Biochemist: The target is a YqaJ viral recombinase domain-containing protein from Pseudomonadota: MPGFNDLIEEIEKKHPNDWWIKSRRETESLFPDSFPQVHVYENALRILDSDSWLVLSEKAQKVFPGSRELRGKHQFFDLLNEALAYEYLVSQELCNIRLLRTVKNQKSPDISYEANGVPCYCEVKTINVSQDEIDKMVAGESFDCSIYYELTPQFLNKFDLTIQAAVAQIKSLAPSGLVYVIVHFDDFTLDHYETYQRQISELLACSFPALEVIVRVGVLGTHYIRHGAC

The starting nanobody, numbered sequentially, is: EVQLVESGGGLVQPGGSLRLSCAASGFTFSDQYMSWVRQAPGKGLEWIGRINGSGRTKYNPSLQSLVTISRDNSKNTLYLQMNSLRAEDTATYYCARTDPFYYYFDYWGQGTTVTVSS

Structure prediction before any mutation:
Amino acid sequence: MPGFNDLIEEIEKKHPNDWWIKSRRETESLFPDSFPQVHVYENALRILDSDSWLVLSEKAQKVFPGSRELRGKHQFFDLLNEALAYEYLVSQELCNIRLLRTVKNQKSPDISYEANGVPCYCEVKTINVSQDEIDKMVAGESFDCSIYYELTPQFLNKFDLTIQAAVAQIKSLAPSGLVYVIVHFDDFTLDHYETYQRQISELLACSFPALEVIVRVGVLGTHYIRHGAC
Amino acid sequence: EVQLVESGGGLVQPGGSLRLSCAASGFTFSDQYMSWVRQAPGKGLEWIGRINGSGRTKYNPSLQSLVTISRDNSKNTLYLQMNSLRAEDTATYYCARTDPFYYYFDYWGQGTTVTVSS
């Protein structure tokens, strides 16, 4: 199937003057070590079935010309994360995996699949955790080093509410499914990942004991939490 | 309007040192990840490294022994310290504003030229 570079070529034809397309063209020479996440998306998009590729391409292209000032290309890349969840489902040898179109005026999951002949759904969520985001949550003029040792109550509440919203989207169509979460930690927030993993695992065990949840650390998938998975 | 203006380039002897500056305006500098990138004559762009809002850095492994990136958020200024310069370090050096999660560049400076020659 087409990959990430093929998708960008389609976008370039429609938006040749887009600031990101122009910046990418200016940087056409060797950044593979600077942008290893492009390789991850290249592989994930090539695994999609043809209908799912067309669905993802349509959704991603619709949000691509978004505001530079608000989130830049975050919506575009967050949609591409659905392919990471699709790749996970393929790796579990699940059947009839399809990316779903957005249904207007309905909460709907991102992916459908079958497990043991039963229709199931996967919802994909992205959560960003940077030092700048932590600073905004703490609301102060100075950092406390203790902030880096563990995830804040504000983050854990945000994570919990995100999972609850994903469950509601799945349960609108089926009694069970998968929540696939990409959590972005910046370079130095990972210094205490063992603590973060324990905090997230405890929250999932306490609040969502029967739910299957995959937590992927970043696009590179450097770490995983597999809650409820066989 | 977002502006990034590099300065501090020039001619330097092999083995010498140089500090480049990038003056930023039109955005909240302390919230933004920044990168240094260089382009040698007739070559493609080479990423040097990035720095987050609080001063933590990541470097291109092939360059990390030669360079130090720092920032002064009170002056809205990004720095690149280069040591033990060689002829192959001759390039135009750019600063760029960098996304913290997907690491793409959304704004670039005009560049400053460093020539390492005896």

Structural biologist: All structures and effects on binding here are computed, not measured.

Biochemist: I only have budget for mutations that improve binding. Does Y33S in the binder's CDR1 qualify?

Structural biologist: Y33 touches and hydrogen-bonds to target D186. The candidate qualifies; predicted binding goes up, making it the baseline. Serine has no stable contact, but binder N52 now bonds to D186, and binder W47 and F101 reach target L30 and F185. Removing the ring may let its neighbours settle.

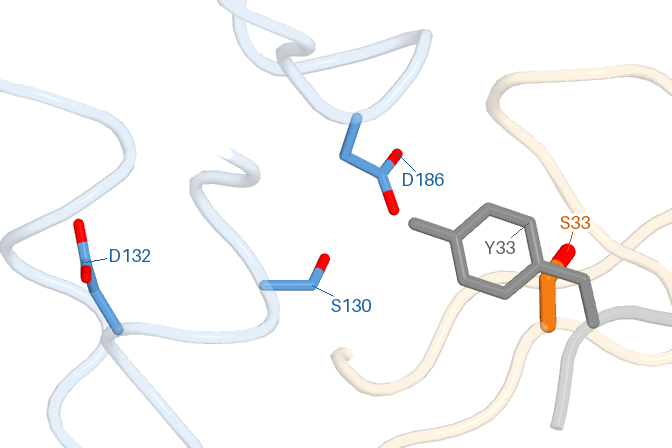
Y33S near target D186, with the old side chain gray, the new one orange and target residues blue. The close-ups each come from a single predicted structure, whose polar contacts are dashed; the text follows the consensus of the predictions, so the two can differ.

Biochemist: How does F105L in CDR3 compare with that baseline?

Structural biologist: F105 lies against target T27, L30 and F31. The candidate is predicted to bind more weakly. Leucine keeps only T27, probably being too small to cover this largely hydrophobic patch.

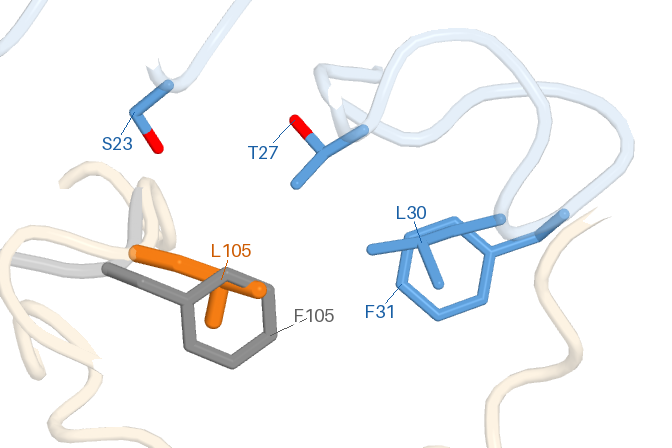
F105L beside target T27, L30 and F31.

Biochemist: Is N52R in CDR2 an improvement?

Structural biologist: N52 bonds to target D186 and rests against F188. No, the prediction is a large step backward. Arginine keeps F188 but loses D186, and the binder shifts, perhaps to accommodate the longer side chain.

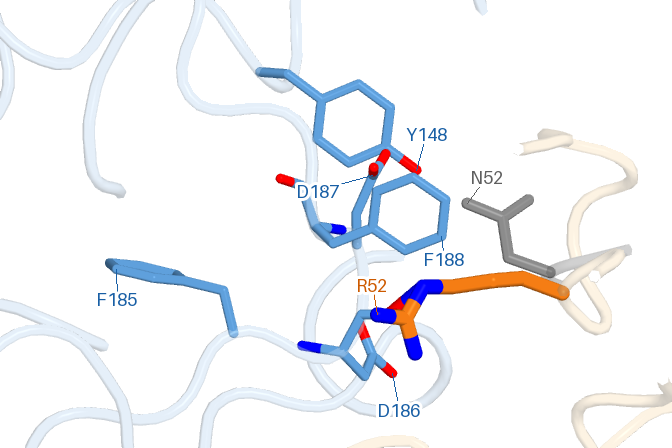
N52R beside target D186, D187 and F188.

Biochemist: Does Y102N in CDR3 earn a place in my budget?

Structural biologist: Y102 contacts target H74, F77, H184 and V219, with hydrogen bonds to D78, N81 and H184. It doesn't; predicted binding drops sharply. No reliable arrangement emerges, but asparagine is presumably too short to span those partners.

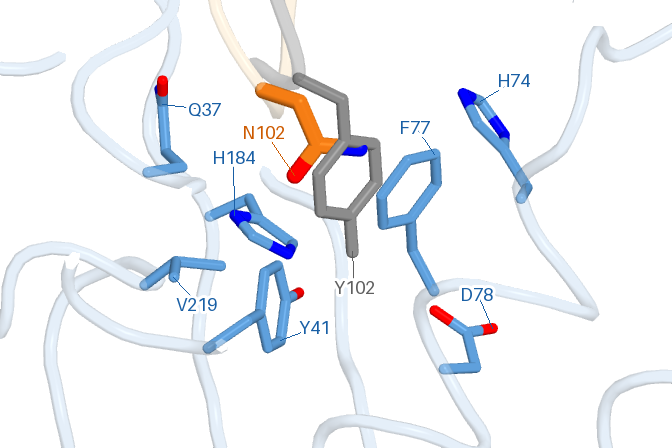
Y102N among target H74, F77, D78 and H184.

Biochemist: Describe how D99E in CDR3 binds relative to the baseline.

Structural biologist: D99 touches and hydrogen-bonds to target H74. Modelled binding is weaker. Glutamate preserves both interactions, while binder W47 loses target L30 and binder Y107 gains target E69. These contacts don't clearly explain the decline.

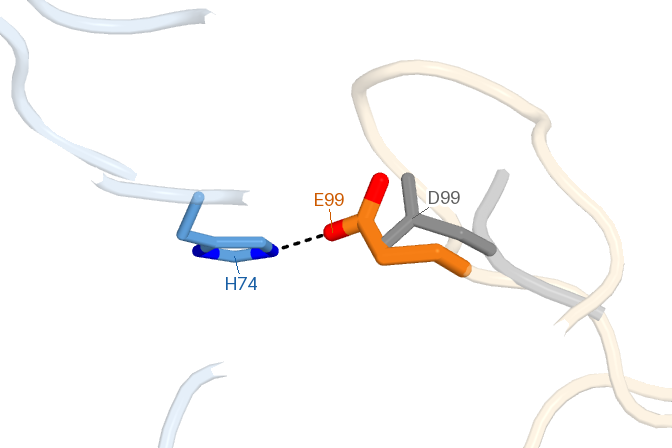
D99E beside target H74.

Biochemist: Does F101L in CDR3 improve on the baseline?

Structural biologist: F101 nestles among target H74, N128, S130, H184 and F185. No, it's a predicted step backward. Leucine gives up S130 and F185, suggesting that the broad ring fills this site better.

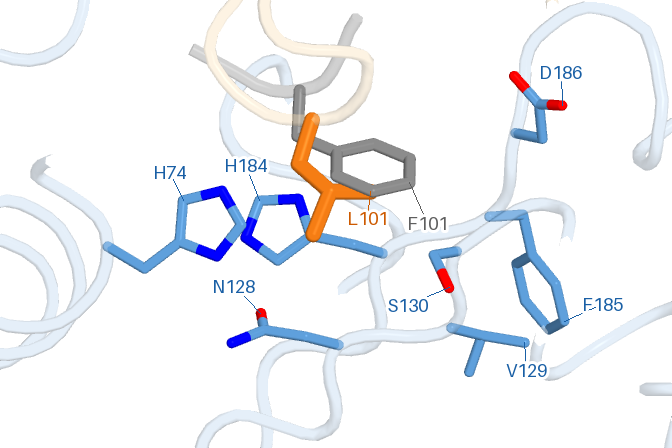
F101L among target H74, N128, S130, H184 and F185.

Biochemist: Would Y102F qualify for funding?

Structural biologist: Y102 combines ring packing with hydrogen bonds to target D78, N81 and H184. It wouldn't; computed binding falls steeply, with no trustworthy placement of the binder. Only the hydroxyl is removed, so its hydrogen bonding appears crucial.

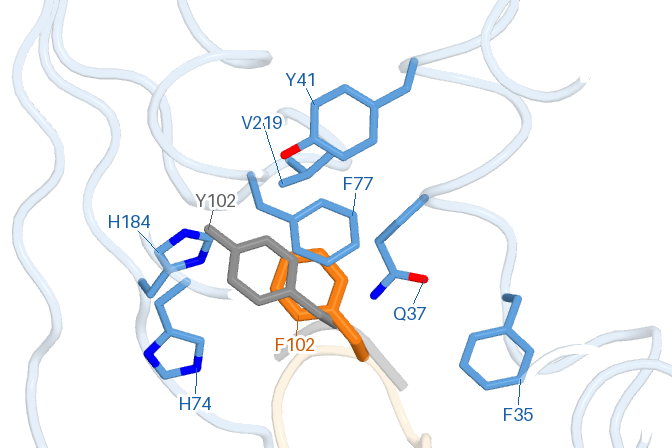
Y102F among target H74, F77, H184 and V219.

Biochemist: How does F101H bind compared with the baseline?

Structural biologist: F101's target partners are again H74, N128, S130, H184 and F185. Binding is expected to be weaker. Histidine hydrogen-bonds to N128 and keeps H184, but loses the others as the binder moves. A polar bond apparently cannot replace phenylalanine's packing.

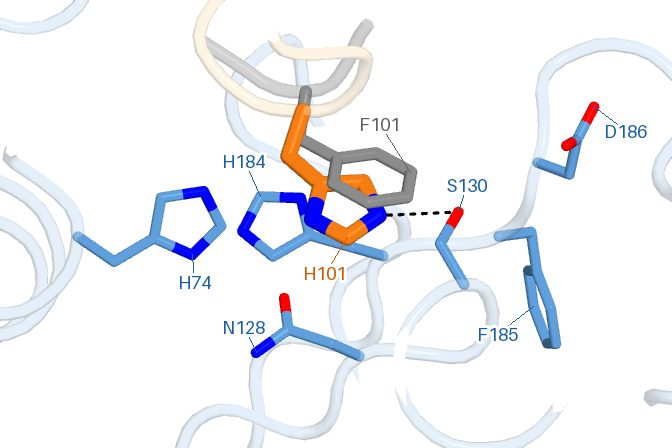
F101H near target H74, N128 and H184.

Biochemist: Is Y102R a step forward?

Structural biologist: Y102 sits against target F77 and bonds to the acidic D78, among other partners. No, it's a major predicted setback, without a dependable bound structure. Arginine could in principle pair with D78, but probably cannot reproduce a rigid ring tipped with a hydroxyl.

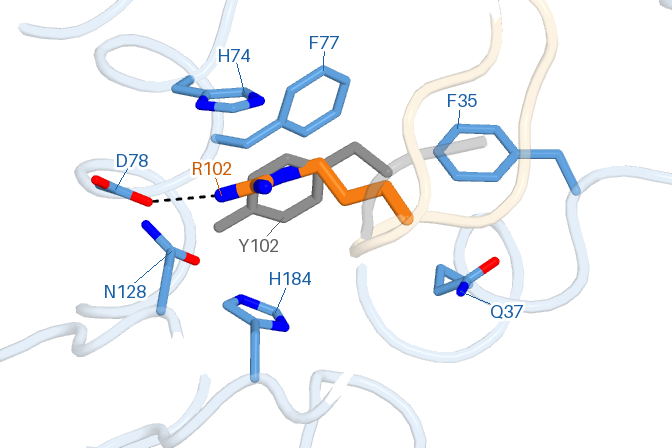
Y102R near target F77, D78 and H184.

Biochemist: Should I spend on N52Y?

Structural biologist: N52 fits against target D186 and F188. No; predicted binding goes far down. The complex is too uncertain for reading contacts, though a bulky ring may crowd this loop.

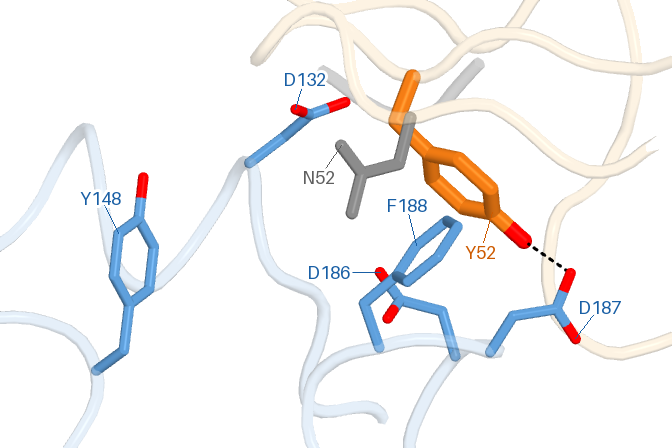
N52Y near target Y148, D186 and F188.

Biochemist: Describe binding with Y104S in CDR3.

Structural biologist: Y104 presses against target W19, W20, K73 and F77, and hydrogen-bonds to K73's backbone. The candidate is predicted to bind far more weakly. It has no convincing placement, plausibly because serine leaves this aromatic pocket unfilled.

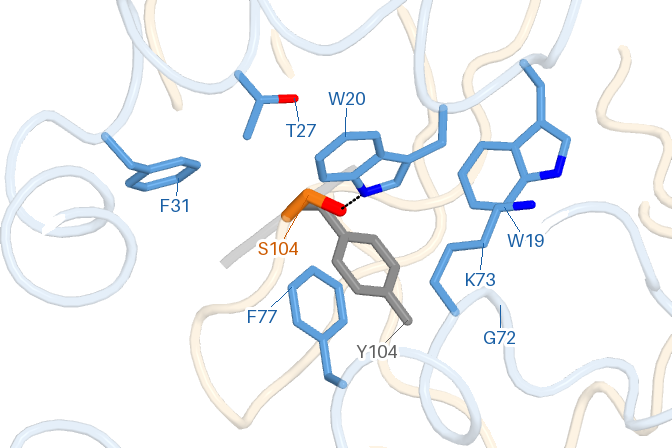
Y104S among target W19, W20, K73 and F77.

Biochemist: Is D106Y in CDR3 better than the baseline?

Structural biologist: D106 touches target W19, and its backbone bonds to target R68. No, it's modelled as a large step backward. Tyrosine keeps W19 but loses the R68 bond, and binder L45 and W47 leave target L30. The added bulk or lost charge may drive the accompanying shift of the binder.

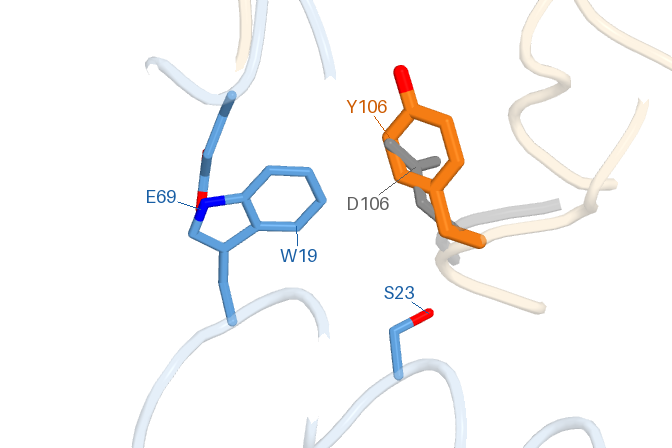
D106Y near target W19, S23 and E69, with the old binder superimposed on the new pose.

Biochemist: Does N52M make the budget?

Structural biologist: N52 offers target D186 a hydrogen bond and also contacts F188. It doesn't; predicted binding goes down. Methionine touches target D187 instead, and likely suffers from lacking a compact polar group.

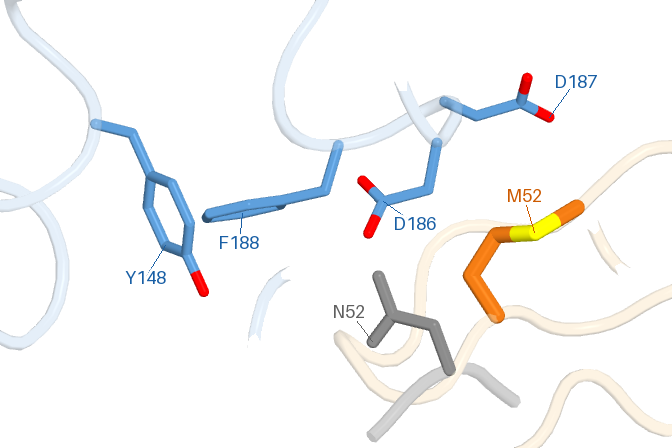
N52M beside target D186, D187 and F188.

Biochemist: How does Y103F in CDR3 compare?

Structural biologist: Y103 contacts target F31, D33 and Q37, and hydrogen-bonds to D33 and D187. Computed binding is weaker than the baseline's. Phenylalanine touches Q37 and D187 but makes neither bond, suggesting that these acidic residues favor a hydroxyl donor.

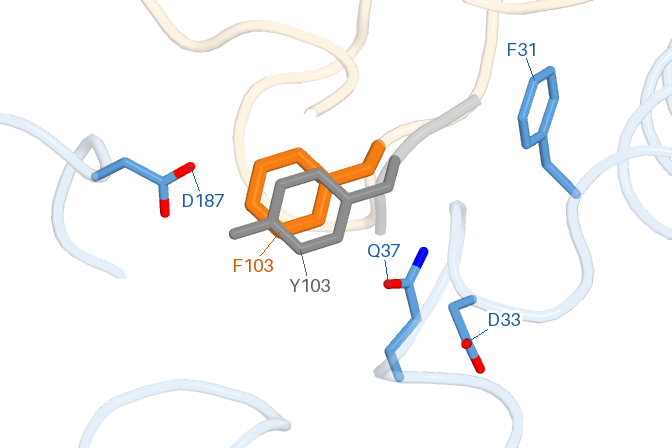
Y103F among target F31, D33, Q37 and D187.

Biochemist: Is N52Q an improvement?

Structural biologist: N52 bonds to target D186 while packing against it and F188. No, it's a predicted step backward. Glutamine retains the bond but loses the packing, and the binder shifts. Length therefore seems to matter even when the amide is preserved.

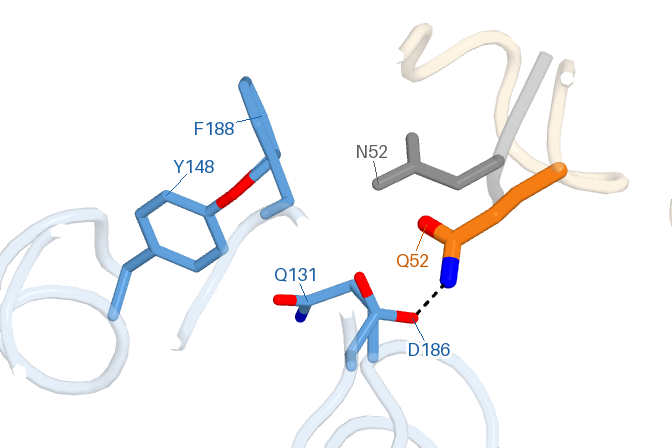
N52Q near target D186 and F188.

Biochemist: Does P100L in CDR3 qualify for my budget?

Structural biologist: P100 only grazes target D187. It qualifies; predicted binding rises, and P100L joins Y33S in the baseline. Leucine contacts target D187 and F188, and its backbone hydrogen-bonds to D187's. Unlike proline, it has a backbone NH, which may help alongside the larger side chain. Elsewhere, binder D31 forms a salt bridge with target K136, and binder N52 switches its bond from target D186 to D132.

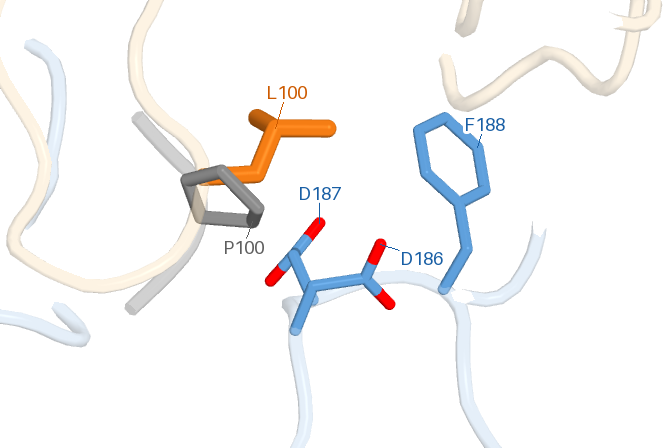
P100L beside target D186, D187 and F188.

Biochemist: Describe how R50H in CDR2 binds compared with this baseline.

Structural biologist: R50 makes a salt bridge with target D187 and leans on F188. The candidate is predicted to bind more tightly and becomes the baseline. Histidine merely brushes F188, but binder R56 gains a salt bridge to target D191, and binder S54 bonds to target Y148. The bonds to target K136 and D132 disappear. The smaller residue may let CDR2 seat better.

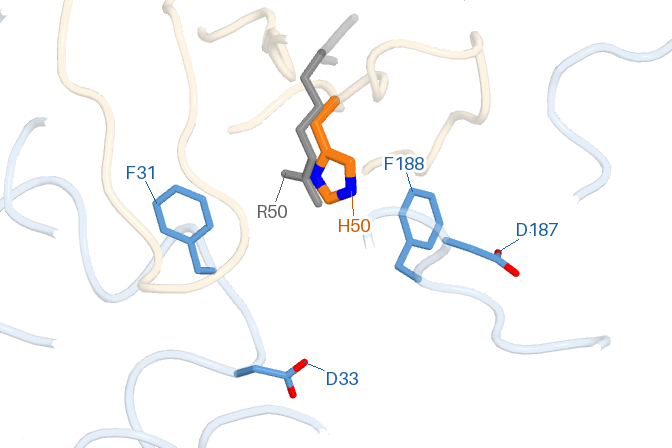
R50H near target D187 and F188.

Biochemist: Which design is best overall?

Structural biologist: The one carrying Y33S, P100L and R50H, predicted to bind far better than the start: EVQLVESGGGLVQPGGSLRLSCAASGFTFSDQSMSWVRQAPGKGLEWIGHINGSGRTKYNPSLQSLVTISRDNSKNTLYLQMNSLRAEDTATYYCARTDLFYYYFDYWGQGTTVTVSS

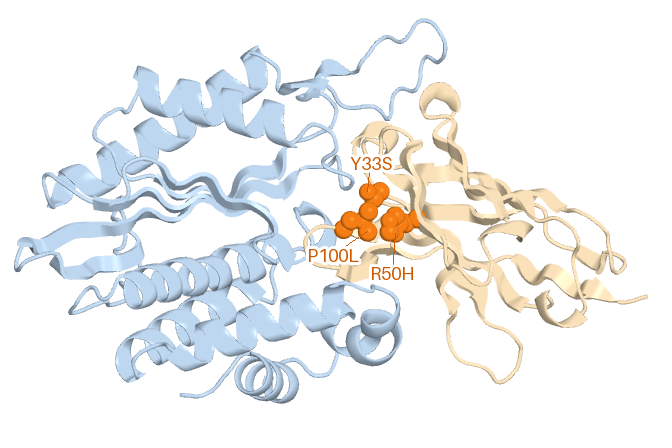
The final complex, with the target pale blue, the binder pale orange and the Y33S, R50H and P100L side chains as orange spheres.

Biochemist: What does this target want from a binder?

Structural biologist: The predictions favor an aromatic CDR3. Binder Y102 supplies a ring and hydroxyl at target F77, D78 and N81, while binder Y104 fills the site at target W19 and W20. Replacing either is very costly. Phenylalanine suits binder position 101, against target H74 and H184, and position 105, against target T27, L30 and F31. Tyrosine suits 103, bonding to target D33, and aspartate beats the alternatives tried at 99 and 106. Leucine is preferred to proline at 100, although in the final complex it lies on target F31, so its earlier contacts may not explain its value.

Around the target's acidic D186 to D191 loop, the predictions favor a compact asparagine at binder position 52, with serine at 33 and histidine at 50. Binder R56 then provides the salt bridges to target D187 and D191. They argue against lengthening residue 52, shrinking the CDR3 rings tested, or stripping the hydroxyl from binder Y102 or Y103.